Variants of a minibinder against a Bacillus DUF3284 protein

The target was a DUF3284 domain-containing protein from Bacillus. Its site combined a helical face rich in methionine and leucine, charged at one end, with neighbouring strands and loops.

Target sequence: MADFQTSITIDKPLNEVFAFMVNLENSPEFMPNVIKSEKITDGPTSAGTKYLETRYISGRETQAEVVFTGFKENRSYTVNSETNGFGVIFHYTFQEVDEATRVELTATIETTGLMMKLTKPLLVKMIKREDGNQLQYLKDVLEEN

Starting sequence of the 63-residue binder: SITMKSLKKFARELADAGDAPVKQAMDAVLMLFNVYEDRGDSDDEDLLQVLKEMLTKIQEADQ

In silico complex, binder last:
């Protein structure tokens, strides 16, 4: 079950939206708390591709590996990261709507063990606050004049 | 009344007394408190009460 879900329609062709998003080096342009994201595996994007993502979280730089665990060219992908004892799974789907693109984000926060599970509702609230508006920012970036 | 300072102190005391799972959870919780504090939510009494209840549940589960 998803912990949160958001969607948007972007007035750009699907292949352009997809190509922009799957290059995670572009993430800082629409995810304000991402400082940089650097590809650390070779070759074209596929399942197993990894990036090293650097974020500010409350004034502290935090690094995490982001791994593609699913990839379907111009259709969908899934990225997983783990840091501070919890995991975040973002699943993106892309659908052509007329000449625009519908993007859907489904997010799951995974906790291990009883103690971390008790923190989960607040972890979800934090991740939703940090990343829950990304699709609106993406739309703003891609549709700017 | 409940303050963010007192909640951070509570979390640190739980981490000091707890085993590895408790310490890991408290690292995540302290990160959360810093995020809420940076938003200016330190005066949000309802949020502070929810945070205290979460710490209390962790304390009870550790026993």

All structures and binding effects described here were computed, not measured. Each candidate carried mutations in the binder and was compared with the best design so far, the reference.

The first candidate was L32V/M54V. L32, on helix 2, lay against target L122, L123 and M126, and M54, on helix 3, against T119 and L122. This variant was predicted to bind far better and became the reference. Each valine touched less of the target, but binder N34 and D38 formed new hydrogen bonds with target S58. Smaller side chains may have let the helices settle closer.

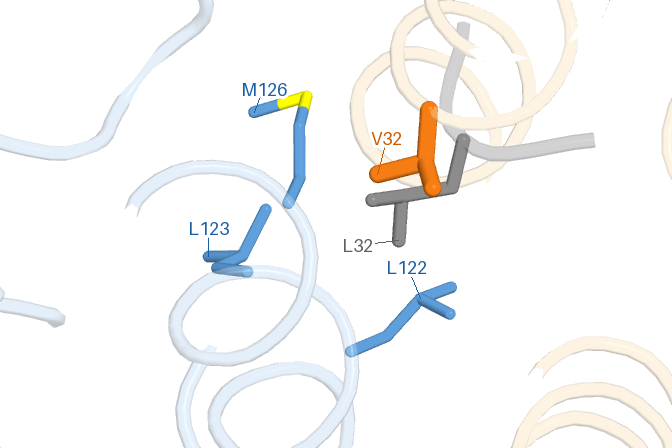
L32V with target L122, L123 and M126, showing the old side chain in gray, the new in orange and target residues in blue. Here and below, any dashes link polar atoms that lie close in one sampled model; the text follows the consensus of the predictions, so the two can differ.

A25K/L47M changed an alanine nestled against target M115 and M116 and a leucine that grazed L122 and K125. Bearing these mutations, the binder was expected to bind far less strongly. It could not be placed reliably, so I can only suspect that a long, charged lysine fitted badly against the methionines.

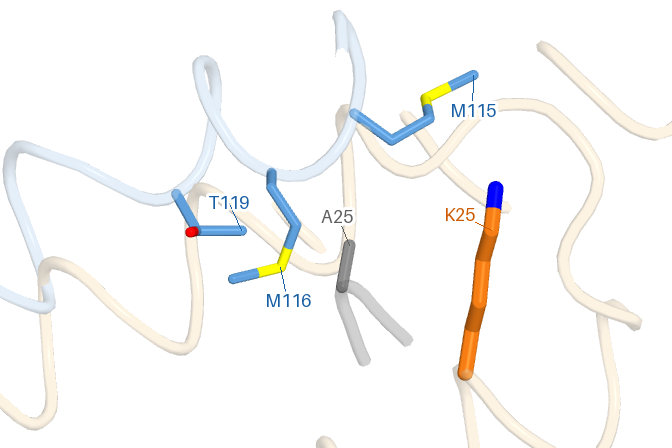
A25K, laid onto the reference pose, with target M115, M116 and T119.

In V50L/D62M, the original valine touched target P121 and L122, while the aspartate hardly reached M115. This candidate was a stronger predicted binder and became the reference. L50 extended to target K125, and helix 2 gained hydrophobic contacts. M62 stayed marginal, making the longer leucine the likelier contributor, though it was not tested alone.

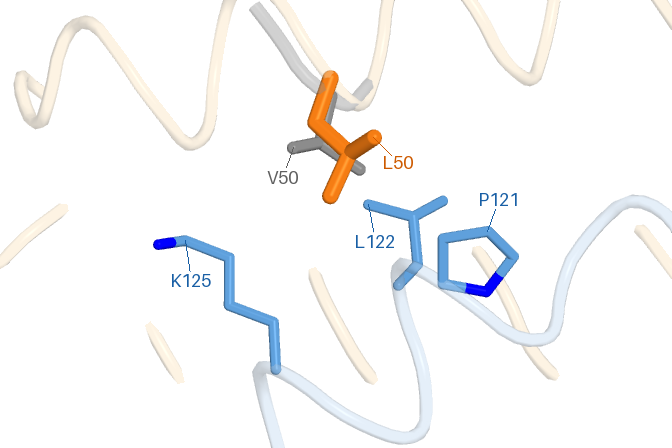
V50L with target P121, L122 and K125.

Next came A28L/R39P. A28 sat against target F86 and M116; R39 hydrogen-bonded to target N33 and the Y56 backbone, lay beside R129 and formed a salt bridge with E130. Next to the reference, the variant was modelled to bind worse. L28 reached target L123, but P39 held no stable contact. Proline may have disturbed the helix, or leucine crowded the interface.

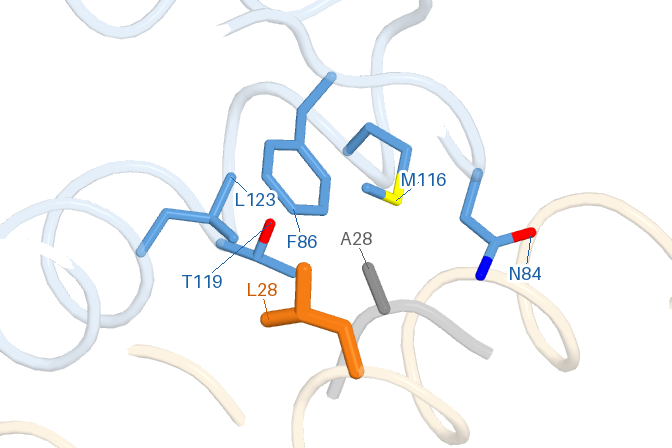
A28L with target N84, F86, M116, T119 and L123.

D27L/R39Q replaced the same arginine, along with an aspartate that skimmed target N84. Predicted binding was essentially unchanged. L27 remained peripheral and Q39 touched only target R129, suggesting that the arginine's polar network was dispensable.

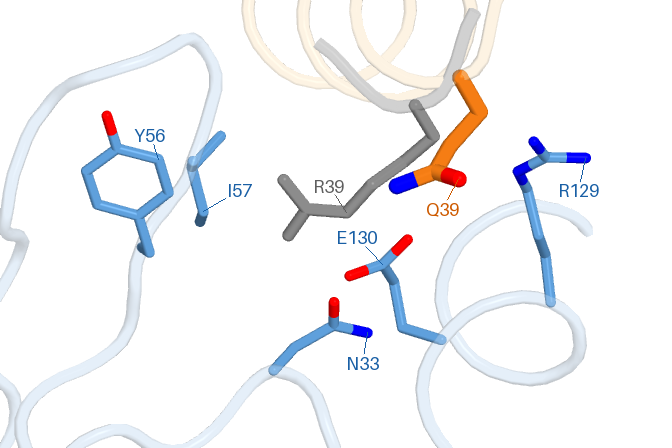
R39Q with target N33, Y56, I57, R129 and E130.

Y36V/L50Y altered two neighbours of target K125. Y36 hydrogen-bonded to its backbone and leaned on target M126 and R129, while L50 also met P121 and L122. The pair appeared detrimental to computed binding. V36 lost steady contact; Y50 kept the leucine's partners, but binder V54 and K57 lost theirs at target T119 and L118. Either the missing ring at 36 or the extra bulk at 50 could explain it.

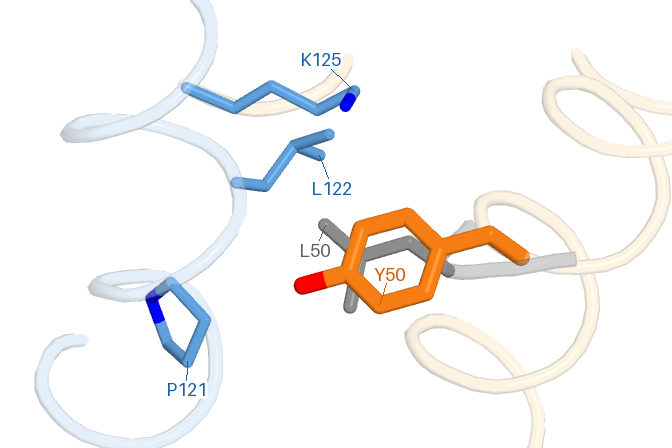
L50Y with target P121, L122 and K125.

N34D/Y36F changed that tyrosine again, with the asparagine that hydrogen-bonded to target S58. The modelled interface bound about as well as before. Both hydrogen bonds disappeared, yet D34 still touched target S58 and F36 still covered K125, M126 and R129. The tyrosine hydroxyl therefore seemed to add little.

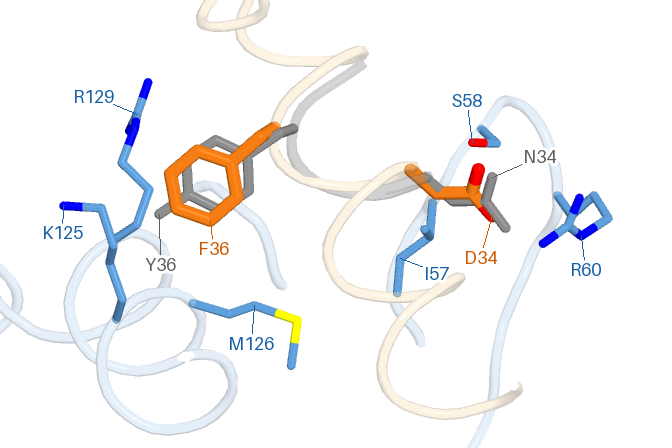
N34D/Y36F with target I57, S58, R60, K125, M126 and R129.

N34D/R39D put acids in place of the partners of target S58 and E130. With these mutations, the binder's predicted strength was about the same. D34 hydrogen-bonded to target S58, and D39 formed a salt bridge with R129 while sitting near E130. With opposite target charges side by side, either charge at binder position 39 probably met both attraction and repulsion.

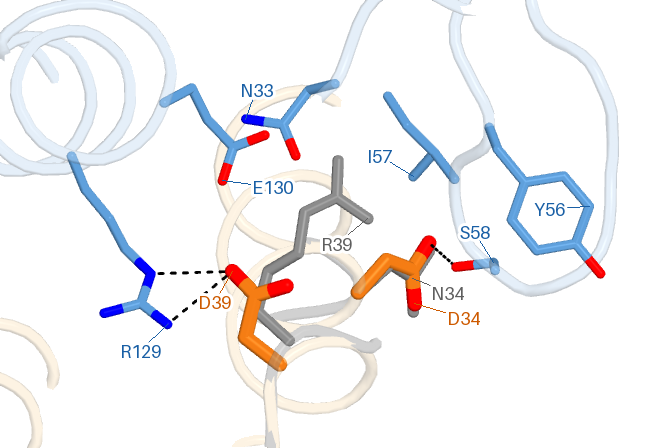
N34D/R39D with target N33, Y56, I57, S58, R129 and E130.

In D41L/M62S, the loop aspartate had formed a salt bridge with target R129, and the methionine had brushed M115. The candidate was computed to be about as effective as the reference. L41 rested against target R129, perhaps trading charge pairing for nonpolar contact, and S62 stayed at the fringe.

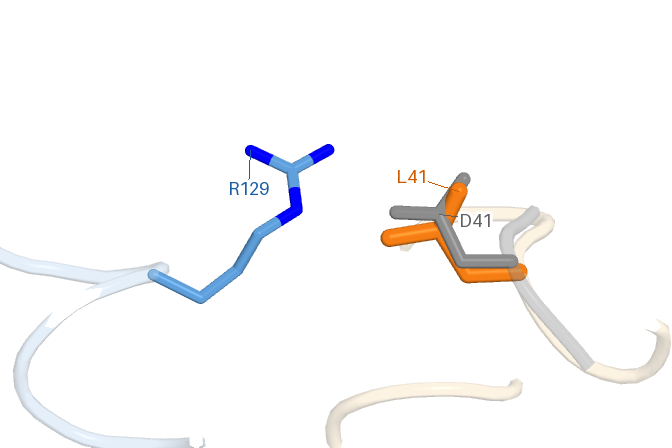
D41L with target R129.

L47I/L51Y exchanged helix 3 leucines that touched target K125 and L122, respectively. The variant was predicted to bind about equally well. Both replacements kept those partners, so position 51 apparently could accommodate a ring without profiting from it.

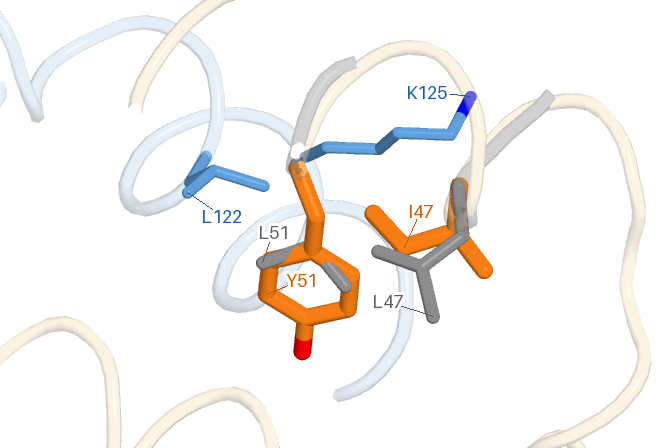
L47I/L51Y with target L122 and K125.

R39Y/D46W replaced the arginine paired with target E130 and an aspartate scarcely in reach of K125. Predicted binding deteriorated sharply. The binder adopted a different pose, with Y39 against target M126, R129 and E130, and W46 against L118. The large aromatics may have favored a poorer overall fit, though their effects could not be separated.

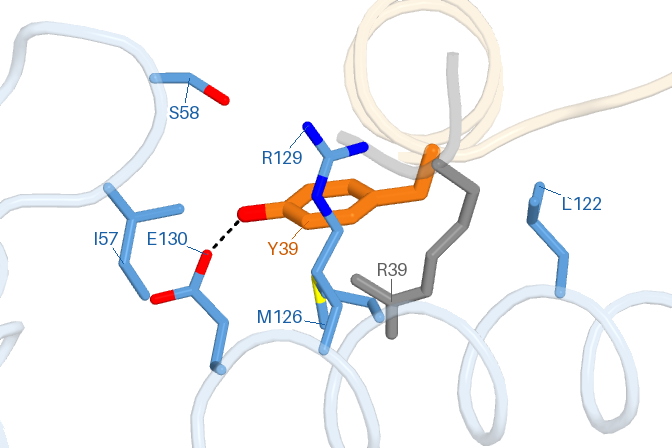
R39Y, with the reference binder laid onto the variant's pose, and target I57, S58, L122, M126, R129 and E130.

In D38Y/I58V, the aspartate had touched target I57 and hydrogen-bonded to the S58 backbone, and the isoleucine had met target L118. The mutations appeared inconsequential for predicted binding. Y38 spread over target Y56, S58 and G59, and V58 kept its partner. The new packing may have offset the loss of hydrogen bonds from binder positions 34 and 38.

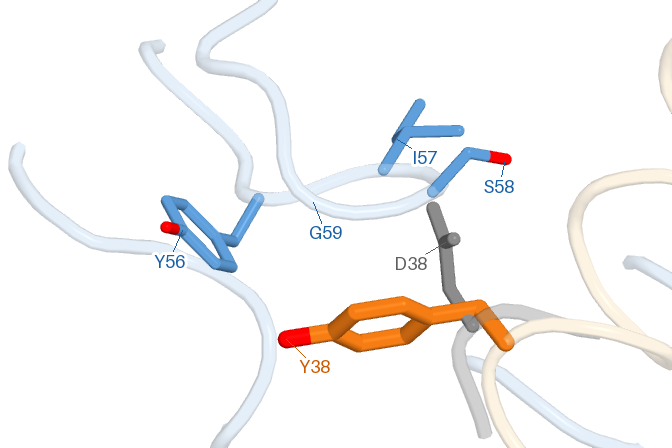
D38Y with target Y56, I57, S58 and G59.

D27P/L51G changed the helix 2 aspartate near target N84 and the helix 3 leucine on target L122. This interface was predicted to bind better, and the candidate became the reference. Neither new residue made much contact, but binder V32 now reached target L123 and binder F33 reached L122. Proline and glycine usually destabilize helices; here one or both may have allowed a closer seating of helix 2.

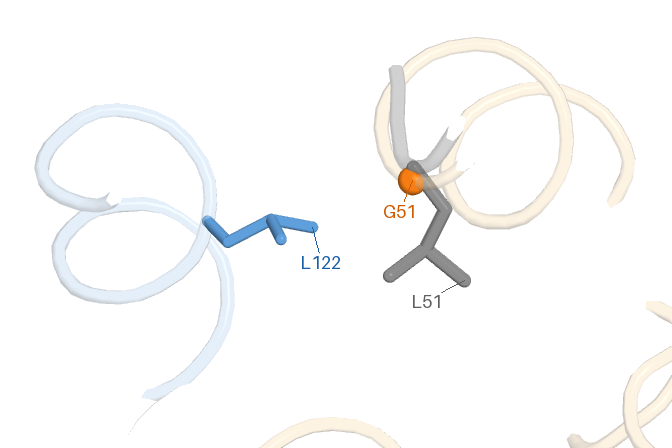
L51G with target L122.

R39Y/L47A removed the arginine bonded to target N33, Y56 and E130 and shortened the leucine on K125. So mutated, the binder was expected to bind less strongly. Y39 hydrogen-bonded to target N33 and E130, and A47 still touched K125, but binder V29 and Y36 lost target L122 and M126, respectively. Looser hydrophobic packing was a plausible cause.

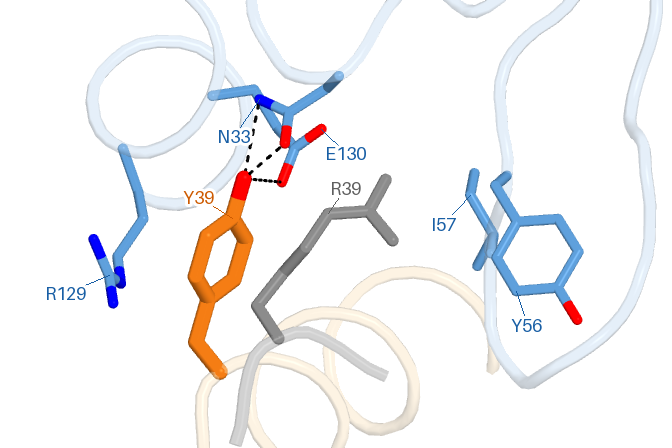
R39Y with target N33, Y56, I57, R129 and E130.

L47H/G51N replaced the same leucine and the glycine lying just off target L122. The candidate was a weaker predicted binder. H47 made only glancing contact, and although N51 met target L122, binder V29 and F33 lost that residue and V32 lost target L123. The polar replacements probably suited this greasy surface poorly.

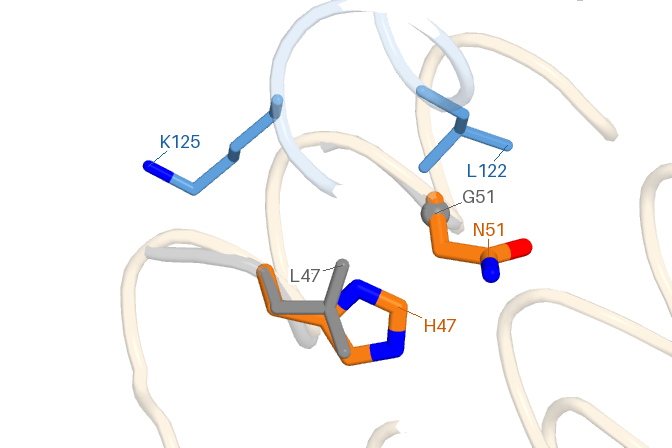
L47H/G51N with target L122 and K125.

V22I/V32Y enlarged one valine on target M115 and another on L122, L123 and M126. Against the reference, the variant was modelled to bind worse. I22 kept its contact, whereas Y32 exchanged target L123 for K125, and binder F33 and L47 lost their packing. I suspect the ring was too bulky, though it was not tested alone.

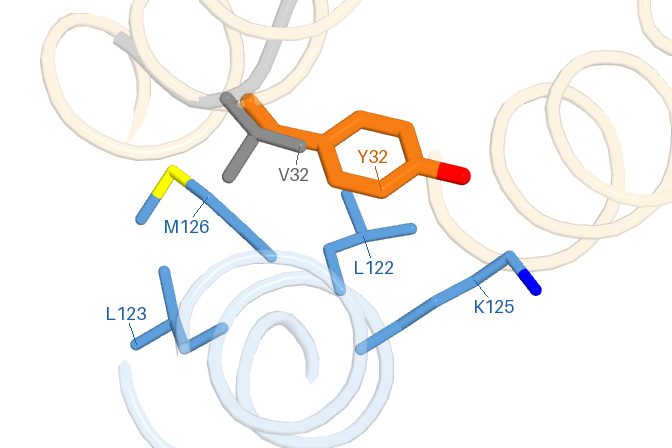
V32Y with target L122, L123, K125 and M126.

The best design overall carried L32V/M54V, V50L/D62M and D27P/L51G. It was predicted to bind far better than the start, with a confidently modelled interface.

Final sequence: SITMKSLKKFARELADAGDAPVKQAMPAVLMVFNVYEDRGDSDDEDLLQLGKEVLTKIQEAMQ

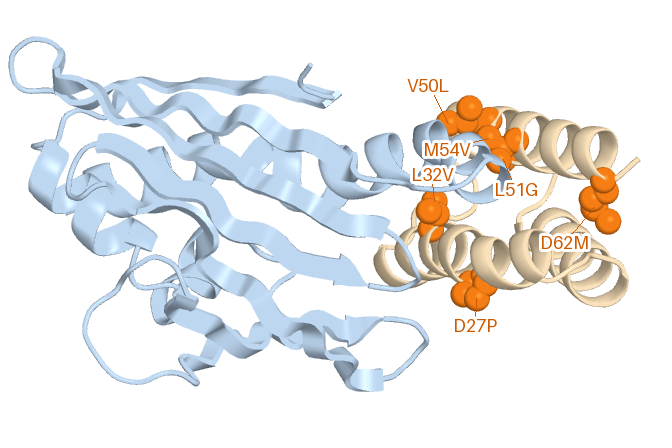
The final complex, with the target in pale blue, the binder in pale orange and side chains that differ from the start as orange spheres.

The predictions favored a compact hydrophobic face on helix 2. Binder P21, V22, A25 and A28 covered the patch of target M115, M116 and F86, while V29, M31, V32, F33 and V35 covered the surface around target L122, M126 and I57. Helix 3 added aliphatic contacts from L47, L50, V54 and I58. Because mutations came in pairs, single-position preferences remain inferences: small side chains at binder positions 25 and 28, valine at 32 and 54, an aromatic ring at 36, leucine or isoleucine at 47, leucine at 50, and glycine at 51 together with proline at 27.

The polar rim, where binder positions 34, 38, 39 and 41 faced target S58, R129 and E130, tolerated the loss of individual hydrogen bonds and salt bridges. The predictions disfavored candidates with lysine at 25, leucine at 28, tyrosine at 32 or 50, valine at 36, proline or tyrosine at 39, tryptophan at 46, alanine at 47, or polar residues at both 47 and 51.